Changes to a nanobody against a Sphingomonas TonB C-terminal domain-containing protein

The target is a TonB C-terminal domain-containing protein from Sphingomonas.

Target sequence: MMALALQAAAVAPDVGPPRDWSALAPLPFTTQPDYPASLSSFVEDEVKAGHCVPPKRVDGLSQVDISLAVLIVPGGSVKRIVPQAIDCPTVEQYSAGLILKMSRDNIKASPATDTWYRTSMTFTWGK

Starting nanobody sequence: QVQLVESGGGLVQAGDSLRLSCAASGRTSSYYNDGWFRQALGKEREFVAVINWVGGFTYYTDSVKGRFTISRDNAKNTVYLQMNSLKPEDTAVYYCARKRFRRGLDVPDTDSPSYWGQGTQVTVSS

Predicted starting complex, target first:
């Protein structure tokens, strides 16, 4: 039984992740996603365009880190993704889209009830 | 206040392609996720596709994945649905929808969209 009764009828209350994400279990991928450096070019462009706060410097490279909370339903499907607020709205939304793509048919958790997990992304680029 | 107007529907044969357009007006920001829903006669409206306002990431219902492609042209404020390899079961009124900005993503896009178009009929005959 997998009728997706979308929208209109049963919009669940907008329940966000817990305030403290440090207690959330890591999101368990079936296959660890590959994070090629090309994924960072969008973030670099947003920083250069002034749409994001300045990146930190790590080992001579620019770096932006973001955590994401991911809500998994019984059966292992993603229900919601909430990015950490880092004052980079475009990067926050971009990161959520990447995690959605990487999570499709790729989560090995099957919790008994809707359960929040944590994951993160790191974007790095030169100079 | 956003108005959405669909176009490009029609009568086609199974196996044909069709491209729907959704022109948006009254918008002051690019901070919306745009999507397509459809409603066949006697059935509930169902999700078809959504495109993320950042980066162009897309998500499709299983029955159309690989056949339909959603895309967005921000300069024209227009969202497209390219429908290939059409089947009689794709017959429906197709609605363009726009969801108010909400940080992150709901999957499938289960929040009700904030704005709906009036719909365009697509009929696929065998």
């Amino acid at each position: 039984m997998m009728a997706l009764a979308l929208q209109a009828a049963a919009v669940a209350p907008d329940v966000g992740p817990p305030r403290d994400w440090s207690a959330l279990a890591p999101l368990p991928f079936t296959t660890q996603p590959d994070y090629p450096a090309s994924l960072s070019s969008f973030v670099e462009d947003e920083v250069k365009a002034g749409h994001c706060v300045p990146p930190k410097r790590v080992d001579g490279l620019s770096q932006v880190d973001i955590s994401l909370a991911v809500l998994i339903v019984p059966g292992g499907s993603v229900k919601r993704i909430v990015p950490q607020a880092i004052d980079c709205p475009t990067v926050e939304q971009y990161s959520a889209g990447l995690i959605l793509k990487m999570s499709r048919d790729n989560i090995k958790a099957s919790p008994a009830t809707d359960t929040w997990y944590r994951t993160s992304m790191t974007f790095t680029w030169g100079k | 206040q956003v108005q959405l107007v669909e176009s490009g529907g029609g009568l086609v044969q199974a196996g044909d392609s069709l491209r729907l357009s959704c022109a948006a007006s009254g918008r002051t920001s690019s901070y919306y996720n745009d999507g397509w829903f459809r409603q066949a006669l006697g059935k509930e409206r169902e999700f078809v596709a959504v495109i993320n306002w950042v980066g162009g990431f897309t998500y499709y219902t299983d029955s159309v994945k690989g056949r339909f492609t959603i895309s967005r042209d921000n300069a024209k404020n227009t969202v497209y649905l390219q429908m290939n390899s059409l089947k009689p079961e794709d017959t429906a009124v197709y609605y363009c929808a726009r969801k108010r900005f909400r940080r992150g993503l709901d999957v499938p896009d289960t929040d009700s969209p904030s704005y709906w178009g009036q719909g365009t009929q697509v009929t696929v005959s065998s």

All structures and outcomes here are model predictions, not experimental measurements.

Trial 1 makes two changes in the binder's CDR3 loop, Leu105 to Ile and Val107 to Met (numbering is sequential along each chain). Neither old residue has assignable contacts, because the starting design cannot be placed reliably on the target. The pair is predicted to strengthen binding, and this design becomes the template, the running best on which changes are made. Ile105 rests against target Ala96 and Leu100, and Met107 against target Val78, Lys79 and Leu100. Their backbones hydrogen bond to those of target Ile81 and Lys79, respectively. The loop probably pairs with a target strand while covering a hydrophobic patch, though this trial cannot separate the two changes.

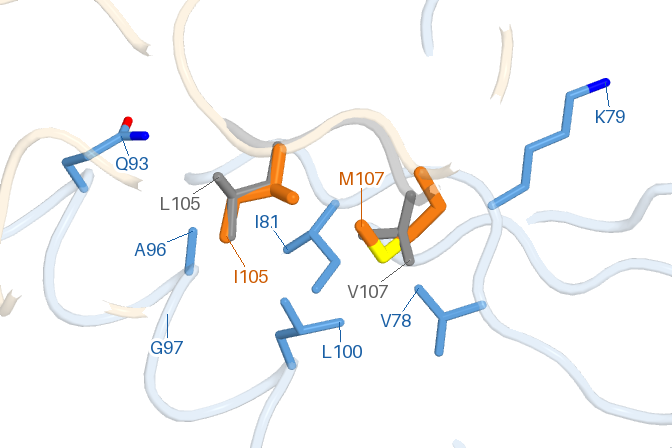
Leu105 to Ile and Val107 to Met, old side chains gray and new ones orange, with target Val78, Lys79, Ile81, Ala96 and Leu100 in blue. Each close-up shows one of several predicted models, with close polar atoms joined by dashes; only those that persist from model to model count as bonds in the text.

Trial 2 changes Tyr31 to Arg in CDR1, where the tyrosine has no consistent contact with the target. Computed binding goes up, and Arg31 joins the template. It only grazes target Pro89 and Thr90, while the backbone of binder Tyr60 gains a hydrogen bond to target Arg104. The arginine's own contacts hardly explain the gain.

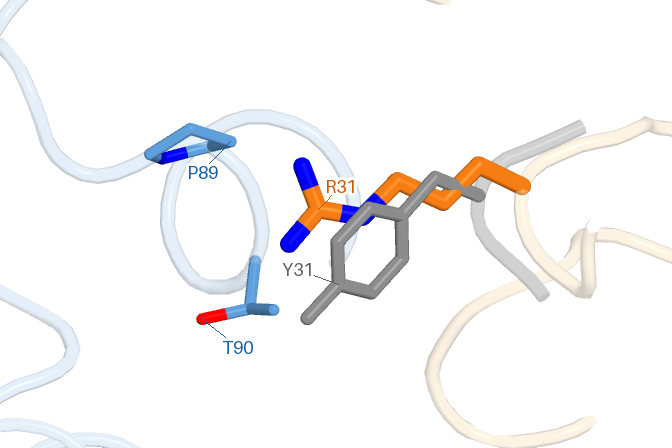
Tyr31 to Arg, with target Pro89 and Thr90.

Trial 3 returns Ile105 to Leu. The isoleucine lies against target Ala96 and Leu100 and shares a backbone hydrogen bond with Ile81. The variant ranks worse, so Ile105 stays. Leucine keeps those contacts, but binder Phe57 loses target Lys101, and binder Tyr60 and Asp62 lose their bonds to target Arg104. Isoleucine, branched near the backbone, may favor a strand shape that seats the rest of the binder better.

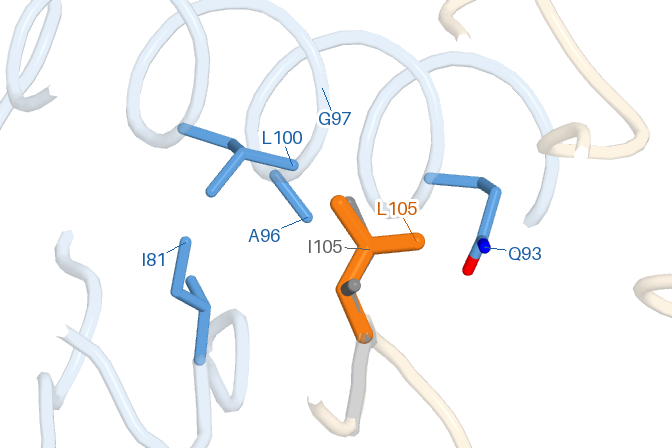
Ile105 to Leu, with target Ile81, Ala96 and Leu100.

Trial 4 changes Thr110 to Ser at a CDR3 position with no lasting target contact. The change is predicted to be neutral and is not kept. Serine finds no partner either, and binder Lys65 loses its contact with target Arg104 at no evident cost.

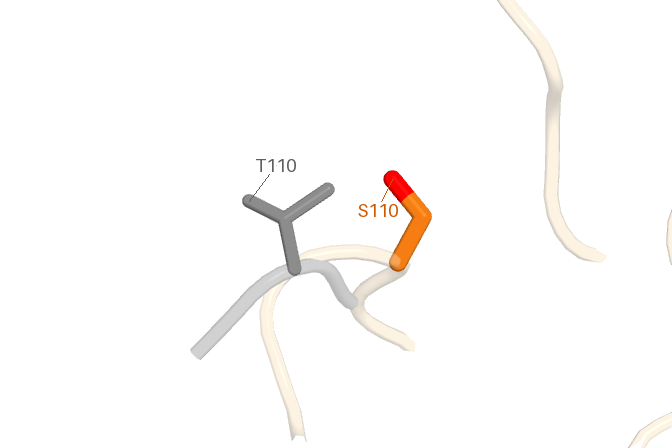
Thr110 to Ser, with the old binder laid onto the new pose and no target residue near enough to draw.

Trial 5 combines Trp53 to Ser in CDR2 with Arg103 to Tyr in CDR3. The tryptophan leans on target Thr90 and Gln93. The arginine touches target Pro83 and Ala85, hydrogen bonds to the Pro83 backbone and forms a salt bridge with Glu92. The modelled interaction gets much weaker, and the template stands. The variant has no reliable placement. Losing the large ring, the positive charge or both could be responsible.

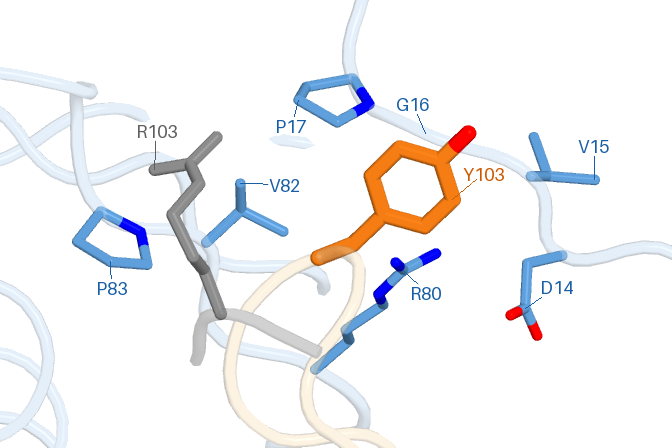
Arg103 to Tyr, laid onto the earlier design's pose, with target Asp14, Arg80, Val82 and Pro83.

Trial 6 changes Asn52 to Ser in CDR2. The asparagine sits against Gln93 on a target helix, hydrogen bonding to both its side chain and its backbone. Computed binding goes down, so Asn52 remains. Serine keeps only the side-chain bond, probably because it is too short to reach both.

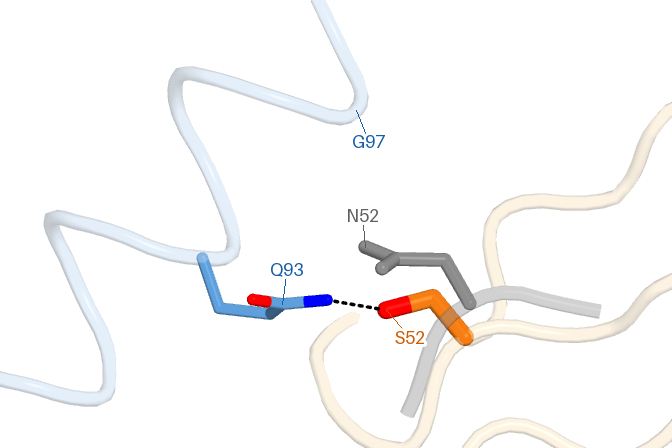
Asn52 to Ser, with target Gln93 and Gly97.

Trial 7 changes Pro108 to Asp in CDR3, where the proline has no regular target partner. This is predicted to be beneficial and is carried forward. Asp108 lies against target Lys79 and forms a salt bridge with it, a likely source of the gain. Elsewhere, binder Met107 regains contact with target Val78, and binder Lys65 pairs with target Asp105, although binder Asp62 also comes near that like charge.

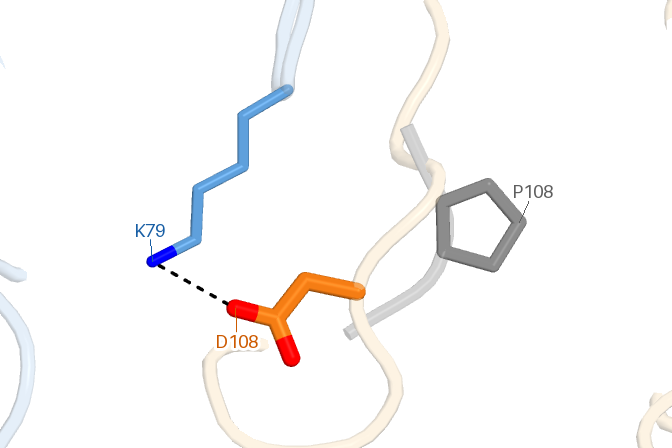
Pro108 to Asp, with target Lys79 and the old binder laid onto the new pose.

Trial 8 changes Asn52 to Leu, replacing the amide that bonds to target Gln93 with a nonpolar group of similar size. The design ranks far worse and is set aside. Leucine only brushes target Gln93 and Gly97, and packing is lost between binder Met107 and target Val78 and between binder Asp108 and target Lys79. The site appears to need hydrogen bonding as well as reach.

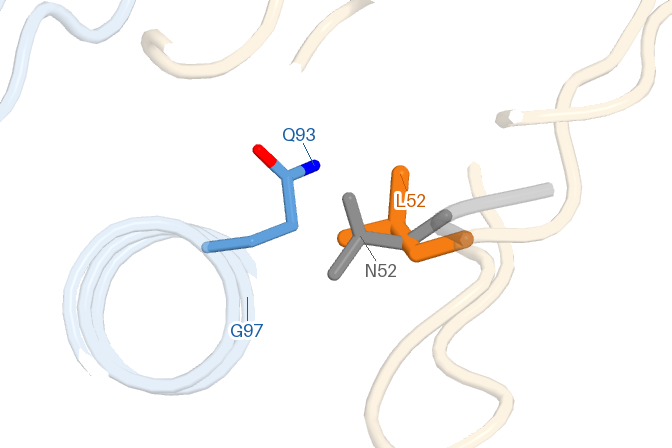
Asn52 to Leu, with target Gln93 and Gly97.

Trial 9 pairs Arg103 to Lys with Asp106 to Asn in CDR3. The arginine contacts target Pro83 and Ala85 and pairs with Glu92, while the aspartate forms a salt bridge with target Arg80. Together the changes are predicted to weaken binding greatly, and neither is kept. Lys103 merely skims target Ile81 and Val82, and Asn106 touches target Arg80 without the charge pairing. Binder Asn52 also loses a hydrogen bond to target Gln93, and binder Asp62 and Lys65 lose contacts with target Arg104. Either change may be to blame.

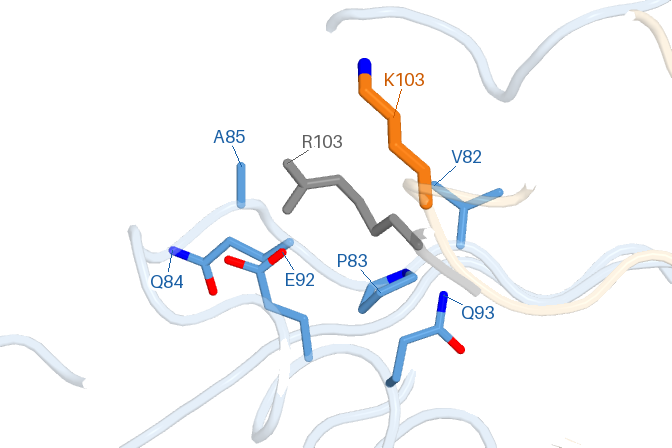
Arg103 to Lys, with target Val82, Pro83, Ala85 and Glu92.

Trial 10 changes Met107 to Tyr. The methionine nestles among target Val78, Lys79 and Leu100, with a backbone hydrogen bond to Lys79. Computed binding goes down sharply, leaving the template as it is. No dependable binding arrangement emerges, perhaps because a rigid ring cannot fit where the flexible methionine does.

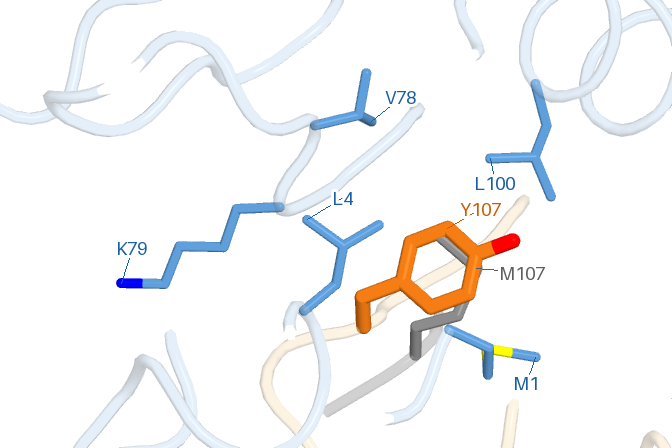
Met107 to Tyr, with target Val78, Lys79 and Leu100.

Trial 11 changes Val54 to Ser in CDR2. The valine sits among target Phe42, Thr90, Gln93 and Tyr94, all on helices. The change is predicted to be strongly deleterious, so Val54 stays. The variant cannot be placed with confidence. A small polar side chain probably covers this partly aromatic patch poorly.

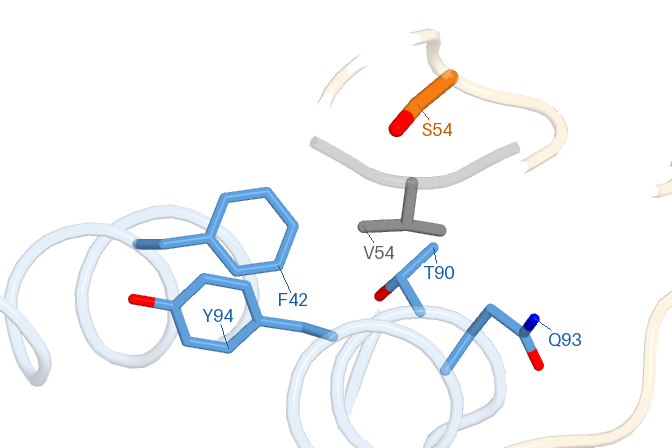
Val54 to Ser, laid onto the earlier design's pose, with target Phe42, Thr90, Gln93 and Tyr94.

Trial 12 changes Tyr59 to Ile in CDR2, where the ring rests on target Leu100. The variant ranks far worse and is dropped. Isoleucine touches target Leu100 and Arg104, but the salt bridges from binder Asp62 and Lys65 to target Arg104 and Asp105 disappear, as does the contact of binder Met107 with target Val78. The flat ring may set a spacing that those interactions need.

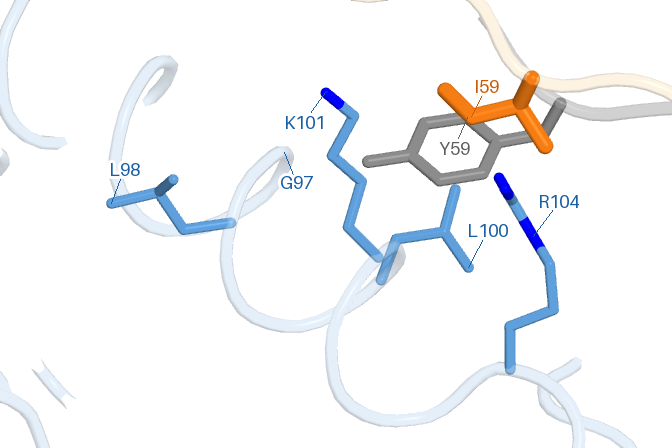
Tyr59 to Ile, with target Leu100, Lys101 and Arg104.

Trial 13 changes Phe101 to Glu in CDR3, where the phenylalanine makes no persistent target contact. The modelled interaction gets stronger, and Glu101 enters the template. Glutamate has no steady partner either, so contacts do not explain the result. Longer-range attraction to target Arg80 is one possibility.

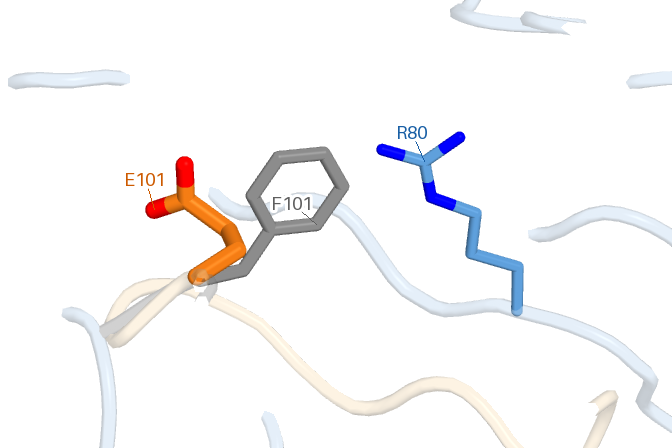
Phe101 to Glu, with target Arg80.

Trial 14 combines Asn52 to Arg with Met107 to Lys. The asparagine bonds to target Gln93, and the methionine covers target Val78, Lys79 and Leu100. The pair is predicted to weaken binding severely and is not adopted. The binder has no trustworthy placement. Arginine may crowd the helix, and lysine may bring charge onto a nonpolar patch, but the effects cannot be separated.

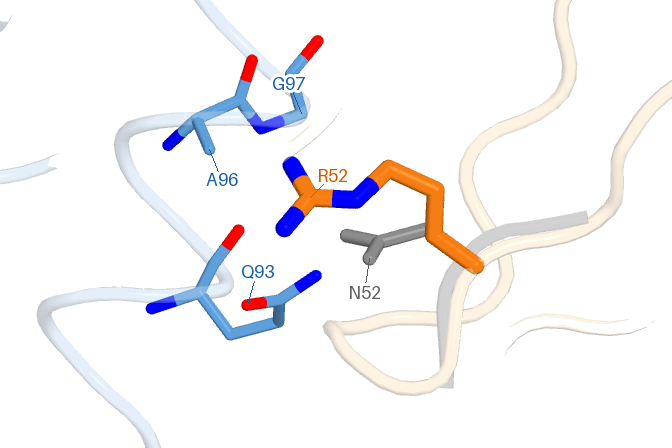
Asn52 to Arg, laid onto the earlier design's pose, with target Gln93, Ala96 and Gly97.

Trial 15 changes Arg103 to Ser. In the current template, the arginine lies along target Pro83 and hydrogen bonds to its backbone. Computed binding goes down steeply, and Arg103 is retained. Serine still touches the proline but lacks the hydrogen bond, suggesting that a long donor side chain matters here.

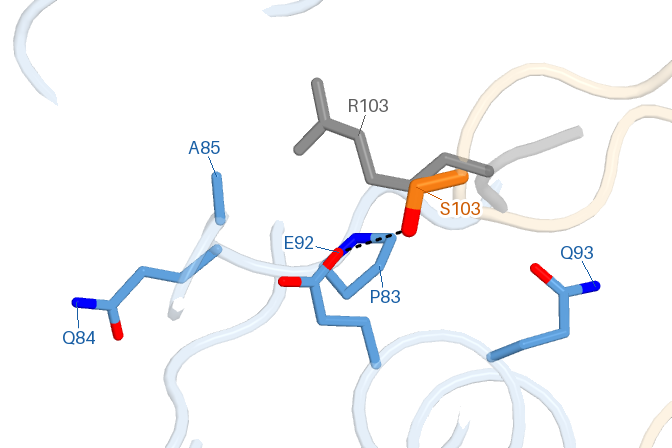
Arg103 to Ser, with target Pro83, Ala85 and Glu92.

Trial 16 changes Arg103 to Ile, again replacing the binder's partner for target Pro83. This ranks far worse than the template and is discarded. Isoleucine makes only glancing contact with target Ile81, Val82 and Pro83, while binder Asn52 and Gly104 lose hydrogen bonds to target Gln93. Nonpolar bulk apparently cannot stand in for arginine's reach and polar tip.

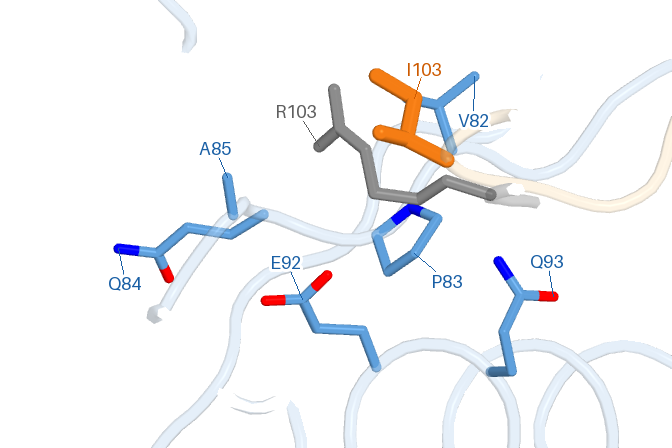
Arg103 to Ile, with target Val82, Pro83 and Gln93.

Trial 17 changes Met107 to Glu at the contact with target Val78, Lys79 and Leu100. The modelled interaction gets far weaker, so Met107 remains. Glutamate preserves the backbone hydrogen bond to target Lys79 but loses the packing. Backbone pairing seems insufficient without a well-fitting hydrophobic side chain.

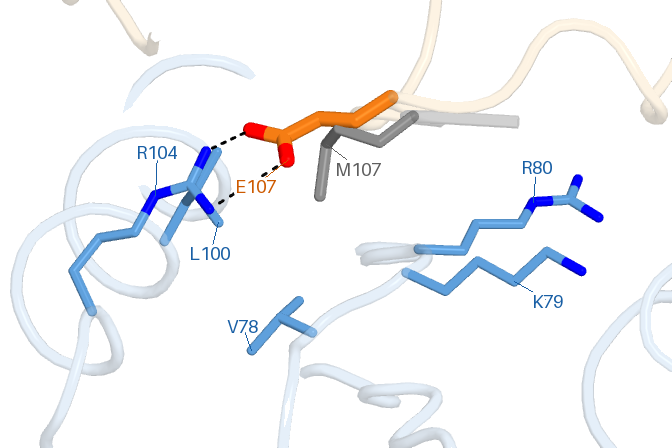
Met107 to Glu, with target Val78, Lys79 and Leu100.

Trial 18 changes Asp111 to Glu in CDR3. The aspartate lightly touches target Pro13, Asp14, Val15, Lys79 and Arg80. The design ranks about the same, and the template keeps Asp111. The longer glutamate forms a salt bridge with target Lys79 but also presses against the like-charged target Asp14, so attraction and repulsion may cancel. Binder Tyr59 gains a hydrogen bond to target Arg104.

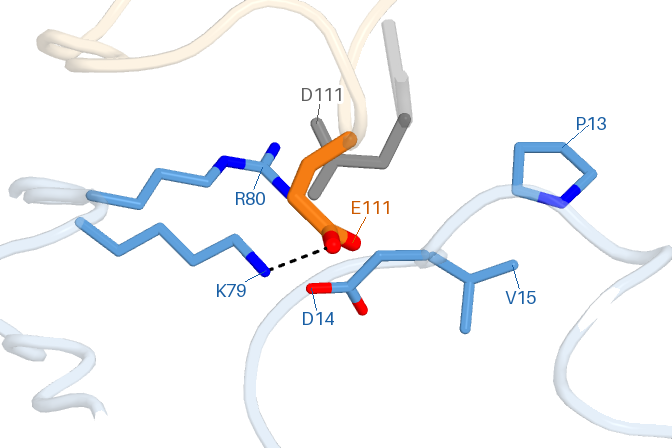
Asp111 to Glu, with target Pro13, Asp14, Val15, Lys79 and Arg80.

The best design overall comes from trial 13 and carries Tyr31 to Arg, Phe101 to Glu, Leu105 to Ile, Val107 to Met and Pro108 to Asp. It ranks far better than the start, and its interface is predicted with confidence.

Final sequence: QVQLVESGGGLVQAGDSLRLSCAASGRTSSRYNDGWFRQALGKEREFVAVINWVGGFTYYTDSVKGRFTISRDNAKNTVYLQMNSLKPEDTAVYYCARKRERRGIDMDDTDSPSYWGQGTQVTVSS

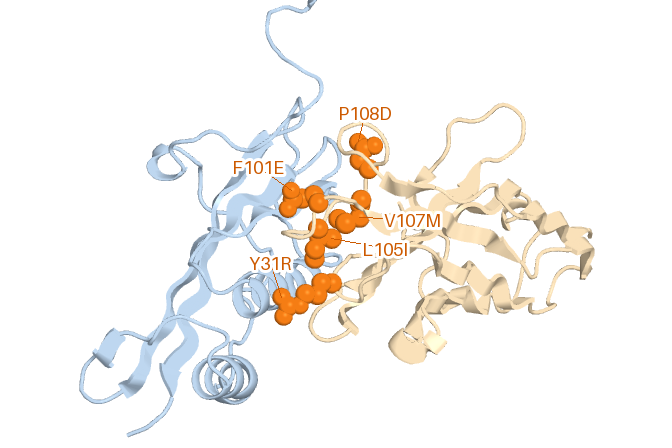
The whole final complex, target pale blue and binder pale orange, with side chains that differ from the start as orange spheres.

Against this target, the predictions favor a CDR3 that pairs its backbone with the target strand at Lys79 and Ile81 and covers the hydrophobic surface around target Leu100. Of the binder residues tried, isoleucine suits position 105 and flexible, nonpolar methionine suits 107. On either side, they favor binder Arg103 reaching the backbone of target Pro83 and acidic binder Asp108 beside target Lys79. Binder Arg31 and Glu101 are also preferred, for unclear reasons.

Along the target's helical face, the predictions favor a CDR2 with the Asn52 amide bonding to target Gln93, nonpolar Val54 against target Phe42 and Tyr94, and aromatic Tyr59 over target Leu100. Binder Trp53 and Asp106 also make contact, but neither is tested alone. The binder changes to avoid, by these predictions, are serine or leucine at 52, serine at 54, isoleucine at 59, a short or nonpolar residue at 103, and a bulky ring or negative charge at 107.